# Editing a minibinder against a phage transcriptional regulator

Our target was a phage transcriptional regulator from Enterobacterales.

Target sequence: MNCTKTNSLNGRIKAAEQVINHFSSPYQAAKALECSYEAIKTYRKRGLPEKVALLCHMSTDIPYTYNPADYGRNPENLSLVLTKPAHQ

Starting minibinder: SVKTFEDARKLALAVIRNFVKMLRSPEYQKSYRLTDKVISKIIELIDALLARKSPKEIVKVIKEVLN

Every structure and binding outcome that follows was computed, and none was measured.

## Round 1: aspartate 36 to methionine

We began in the binder's third helix, with aspartate 36 to methionine. Asp36 lay against the target's Lys51 and formed a salt bridge with it.

The edit left the predicted hold on the target tighter than at the start. Met36 still touched Lys51 and also reached the target's Leu55, suggesting that nonpolar contact was worth more here than the charge pair. This variant became the parent, meaning the best design so far, on which further edits were made.

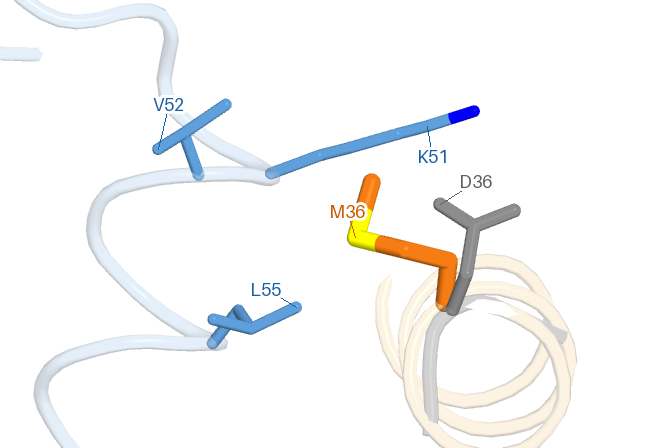
Aspartate 36 to methionine, with the old side chain in gray, the new one in orange, and the target's Lys51, Val52 and Leu55 in blue. Throughout, dashed lines are the polar contacts of just the one model drawn; the text follows the consensus of the predictions, so the two can differ.

## Round 2: aspartate 47 to glutamate

Further along that helix came aspartate 47 to glutamate. Asp47 made a salt bridge with the target's Arg73.

The resulting binder was predicted to grip less firmly than the parent and was set aside. Glu47 kept the bridge, so the contacts alone did not explain the loss. Perhaps the longer side chain fitted the gap less comfortably.

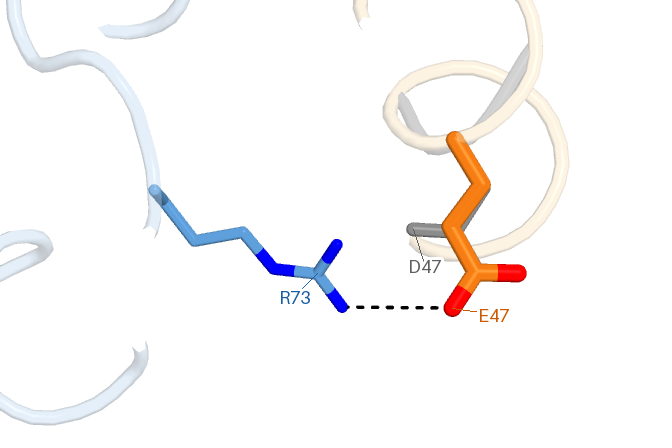
Aspartate 47 to glutamate, beside the target's Arg73.

## Round 3: leucine 13 to tryptophan

Leucine 13 to tryptophan took us to the first helix, where Leu13 rested on the target's Leu80.

Against the parent, predicted binding was roughly equivalent, and leucine stayed. Trp13 touched the target's Asn77 as well as Leu80, but the extra reach apparently added little.

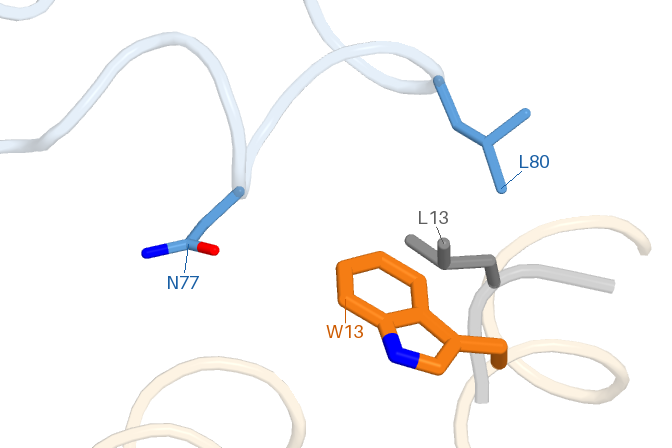
Leucine 13 to tryptophan, with the target's Asn77 and Leu80.

## Round 4: aspartate 47 to alanine

Next was aspartate 47 to alanine, again at the residue paired with the target's Arg73.

Under this edit, the modelled interface became far weaker than the parent's, and Asp47 was retained. The binder could no longer be placed reliably on the target. Alanine's methyl group cannot form a salt bridge, so losing that pairing was the likely cause.

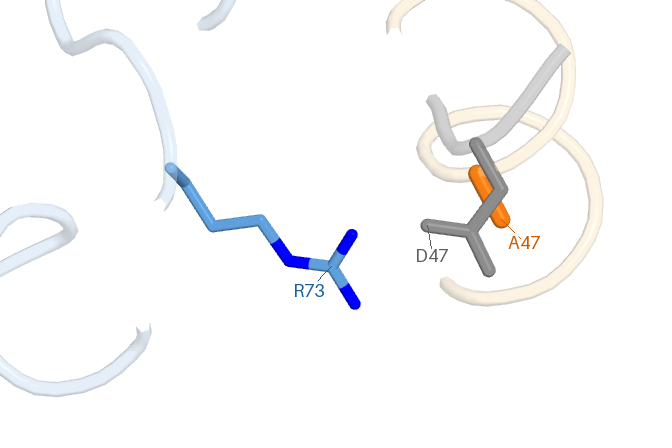
Aspartate 47 to alanine, near the target's Arg73.

## Round 5: tyrosine 32 to glutamate

Early in the third helix, the edit was tyrosine 32 to glutamate. Tyr32 leaned on the target's Leu33, Glu34 and Leu55.

The variant was expected to be a much weaker binder than the parent and was dropped. No trustworthy bound arrangement emerged. Glutamate presumably gave up the ring's contact with the leucines, and its negative charge may have been unwelcome near Glu34.

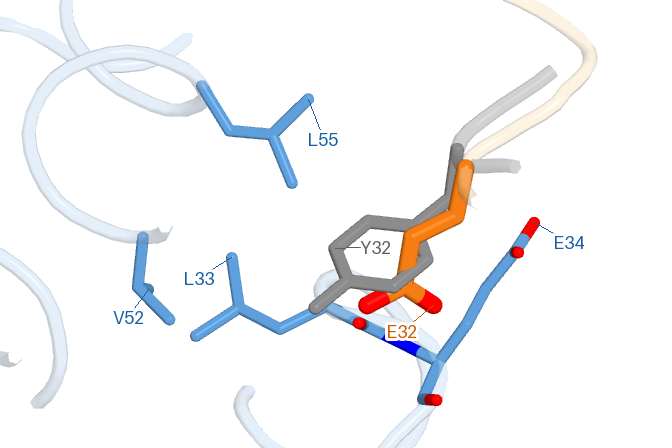
Tyrosine 32 to glutamate, among the target's Leu33, Glu34, Val52 and Leu55.

## Round 6: threonine 35 to tyrosine

One helical turn along came threonine 35 to tyrosine. Thr35 sat against the target's Leu55.

The computed change in binding was a large decrease, so the parent stood. With the binder's position now uncertain, we had no new contacts to inspect. One plausible reading is that a big, rigid ring could not fit where threonine had been.

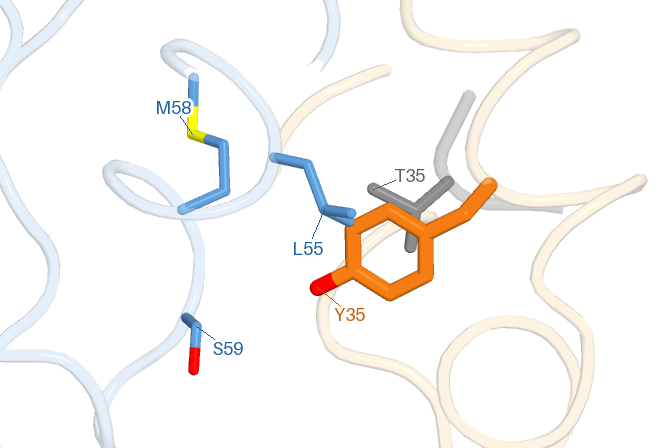
Threonine 35 to tyrosine, with the target's Leu55, Met58 and Ser59.

## Round 7: isoleucine 39 to tryptophan

Another turn brought us to isoleucine 39 to tryptophan. Ile39 nestled against the target's Lys51, Leu54 and Leu55.

This left the predicted hold far looser than the parent's, and isoleucine was kept. The complex had no dependable geometry. Isoleucine probably filled this space well already, leaving too little room for tryptophan's broad rings.

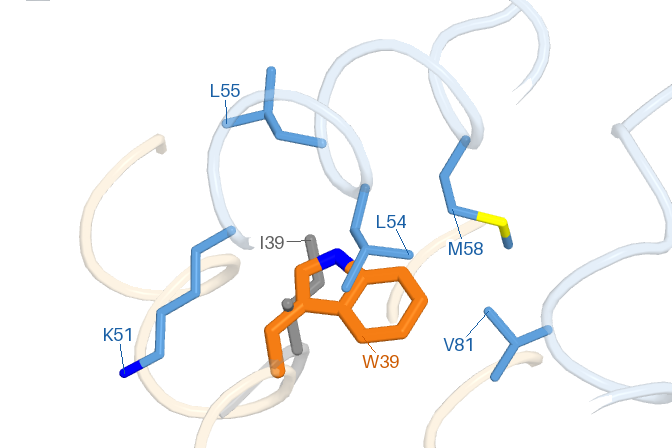
Isoleucine 39 to tryptophan, among the target's Lys51, Leu54, Leu55, Met58 and Val81.

## Round 8: leucine 49 to phenylalanine

Toward the far end of the third helix came leucine 49 to phenylalanine. In the parent, Leu49 had no consistent contact with the target.

The edit yielded a binder modelled to grip about as firmly, and the parent was unchanged. Phe49 found no regular partner either, which may be why the swap mattered little. The binder's neighboring Leu50 lost its contact with the target's Asn77, at no evident cost.

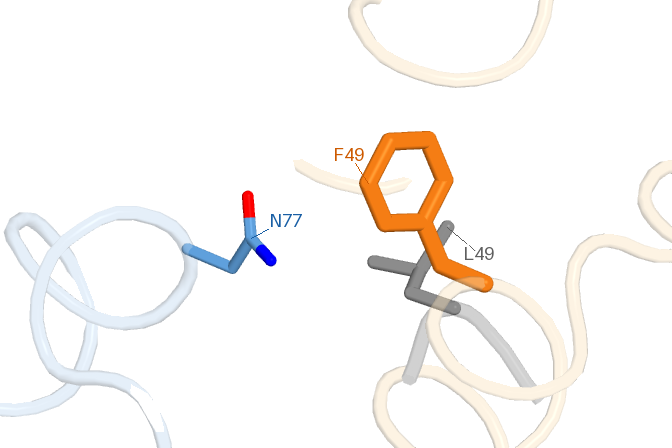
Leucine 49 to phenylalanine, shown with the target's Asn77.

## Round 9: glutamine 29 to serine

In the second helix, the edit was glutamine 29 to serine. Gln29 hydrogen-bonded to the target's backbone at Met58 and Thr60 and to the Thr60 side chain, while touching Ser59.

Set against the parent, predicted binding was far weaker, and Gln29 remained. No convincing placement of the binder was found. Serine can form hydrogen bonds too, but it may have been too short to fill the space glutamine occupied.

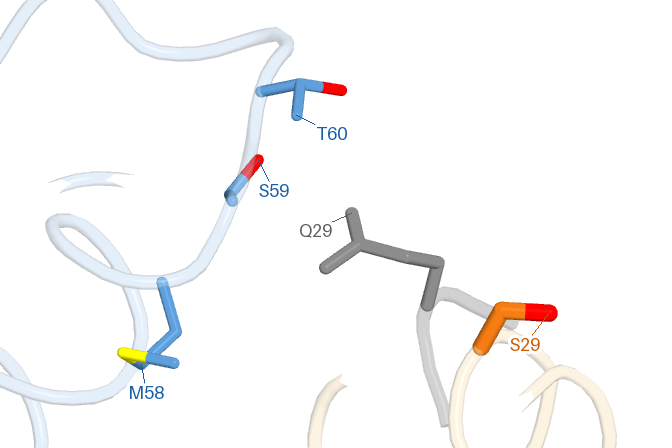
Glutamine 29 to serine, beside the target's Met58, Ser59 and Thr60.

## Round 10: methionine 36 to tryptophan

Methionine 36 to tryptophan returned us to our first position, where Met36 touched the target's Lys51 and Leu55.

The interface was predicted to become weaker than the parent's, so methionine stayed. Yet Trp36 kept those contacts and added the target's Val52. Elsewhere, the binder's Leu49 met the target's Asn77, and the binder's Arg52 formed a salt bridge with the target's Glu76. These gains did not explain the result, though a flexible chain may simply have suited this surface better than a rigid ring.

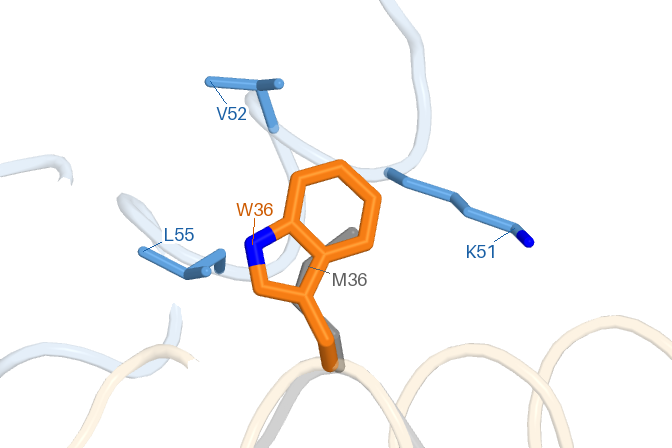
Methionine 36 to tryptophan, with the target's Lys51, Val52 and Leu55.

## Round 11: leucine 50 to aspartate

Then came leucine 50 to aspartate, late in the third helix. Leu50 rested against the target's Asn77.

By prediction, this variant was a much stronger binder, and it became the parent, carrying Met36 along. Asp50 formed a salt bridge with the target's Arg73 and a hydrogen bond to Asn77, and the binder's Ile46 also settled against Arg73. A carboxylate likely suited this polar loop far better than leucine, joining Asp47 around the arginine's positive charge.

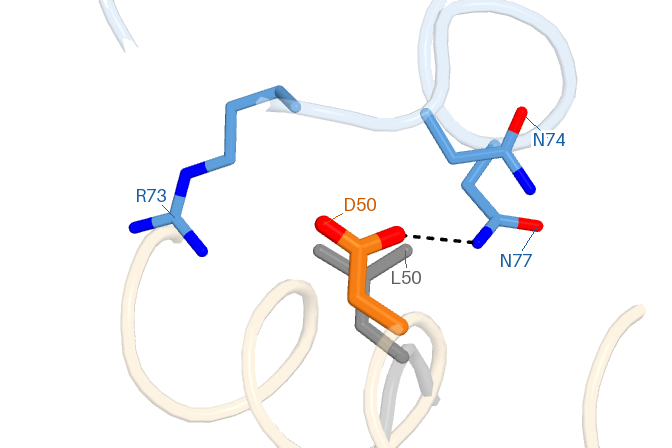
Leucine 50 to aspartate, near the target's Arg73, Asn74 and Asn77.

## Round 12: aspartate 47 to tyrosine

With Asp50 in place, the next edit was aspartate 47 to tyrosine. Asp47 still had its salt bridge to the target's Arg73.

Computed binding showed a large decrease from the parent, and the edit was discarded. Tyr47 lay against Arg73 and hydrogen-bonded to it, but the salt bridge from this position was gone, as was the contact between the binder's Ile46 and Arg73. Apparently, neither a neutral hydrogen bond nor the nearby Asp50 could replace that charge.

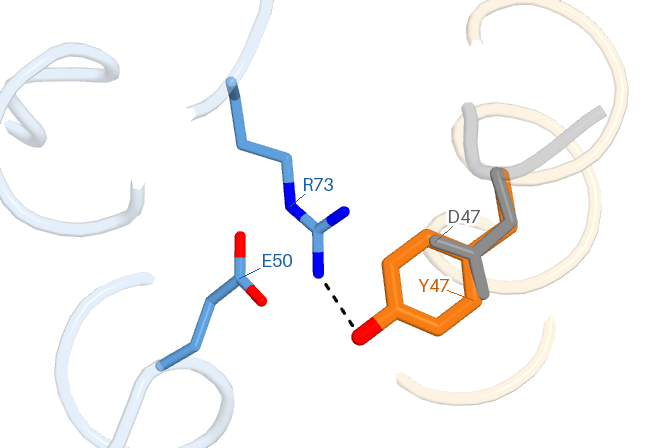
Aspartate 47 to tyrosine, with the target's Glu50 and Arg73.

## Round 13: arginine 17 to threonine

Back in the first helix, we had arginine 17 to threonine. Arg17 only grazed the target's Val81.

The edit left the predicted hold much as it was in the parent and was not carried forward. Thr17 just brushed the target's Leu80. With such light contact either way, this position probably contributed little.

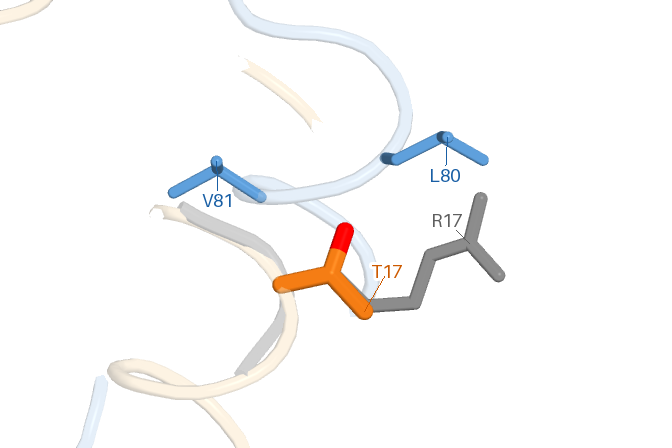
Arginine 17 to threonine, beside the target's Leu80 and Val81.

## Round 14: arginine 24 to glutamine

On the same helix came arginine 24 to glutamine. Arg24 hydrogen-bonded to the target's backbone at Thr83 and touched Pro85.

This gave a binder expected to grip about as firmly as the parent, which stayed in place. Gln24 made no lasting contact with the target. The arginine's contacts thus seemed dispensable, perhaps because the target is mobile so near the end of its chain.

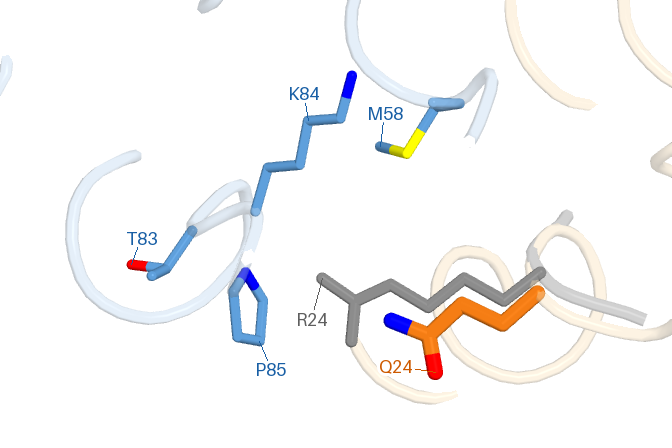
Arginine 24 to glutamine, with the target's Met58, Thr83, Lys84 and Pro85.

## Round 15: glutamine 29 to lysine

Glutamine 29 to lysine revisited the second helix. Gln29 still hydrogen-bonded to the target's Thr60 side chain and to the backbone of Met58 and Thr60.

Variant and parent came out roughly equivalent in predicted binding, and glutamine was kept. Lys29 had no stable partner, and the binder's Val20 lost touch with the target's Met58, while the binder's Arg52 gained a salt bridge to the target's Glu76.

Recall that serine fared far worse here, although in an earlier parent. Glutamine's hydrogen bonds were evidently not always essential. Lysine's length or the distant bridge may have compensated, or Asp50 may have made the design more tolerant.

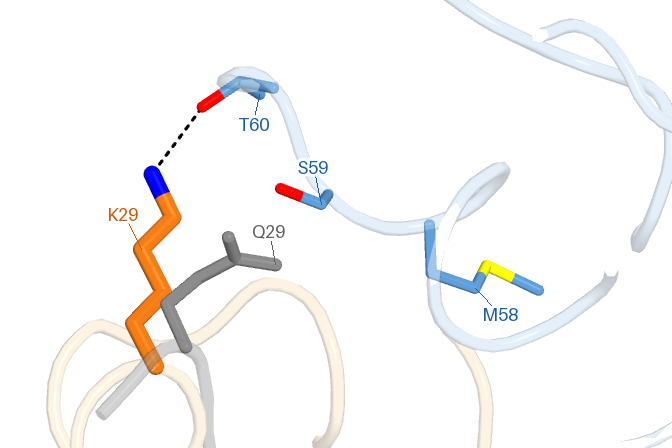
Glutamine 29 to lysine, near the target's Met58, Ser59 and Thr60.

## Round 16: threonine 35 to methionine

In the third helix came threonine 35 to methionine. Thr35 lay against the target's Leu55.

Under this edit, the modelled interface became stronger than the parent's, and Met35 was adopted. It kept Leu55 and extended to the target's Met58. Elsewhere, the binder's Ile16 gained contact with the target's Leu80, as did Ile46 with Asn77, while the binder's Tyr32 and Ile39 parted from the target's Glu34 and Lys51, respectively. Methionine could probably bend along this nonpolar patch in a way that tyrosine's ring could not.

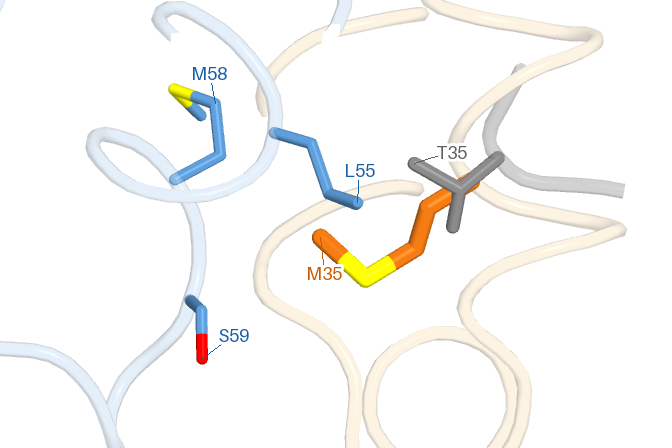
Threonine 35 to methionine, with the target's Leu55, Met58 and Ser59.

## The edits carried forward

The best design overall combined aspartate 36 to methionine, leucine 50 to aspartate and threonine 35 to methionine. It was predicted to bind far better than the start, and its interface was modelled with confidence.

Final sequence: SVKTFEDARKLALAVIRNFVKMLRSPEYQKSYRLMMKVISKIIELIDALDARKSPKEIVKVIKEVLN

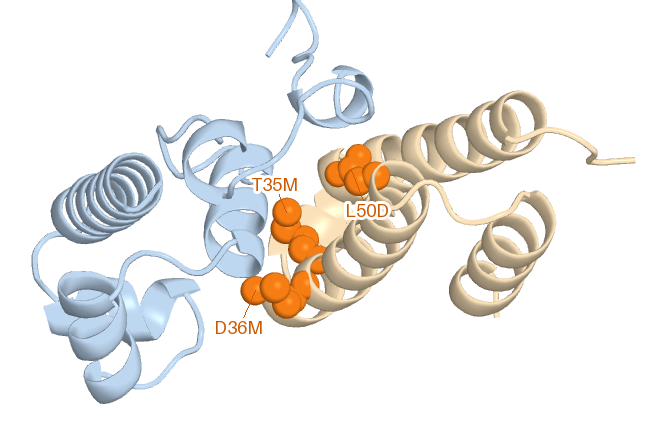
The whole final complex, with the target in pale blue, the binder in pale orange, and the side chains that differ from the start as orange spheres.

So what did this target want? Around its helical patch at Leu54, Leu55 and Met58, the predictions favored well-fitted, largely nonpolar side chains on the binder: an aromatic ring at 32, flexible methionines at 35 and 36, and a compact isoleucine at 39. At the target's Arg73 and Asn77 loop, they favored short acidic side chains, with aspartate at binder positions 47 and 50. Position 29 accepted the long, polar glutamine or lysine, and the swaps tried at 13, 17, 24 and 49 made little difference.

The predictions argued against bulky rings at binder positions 35, 36 and 39, glutamate at 32 and serine at 29. They also disfavored every replacement tried for Asp47, even glutamate, suggesting that both charge and length mattered there.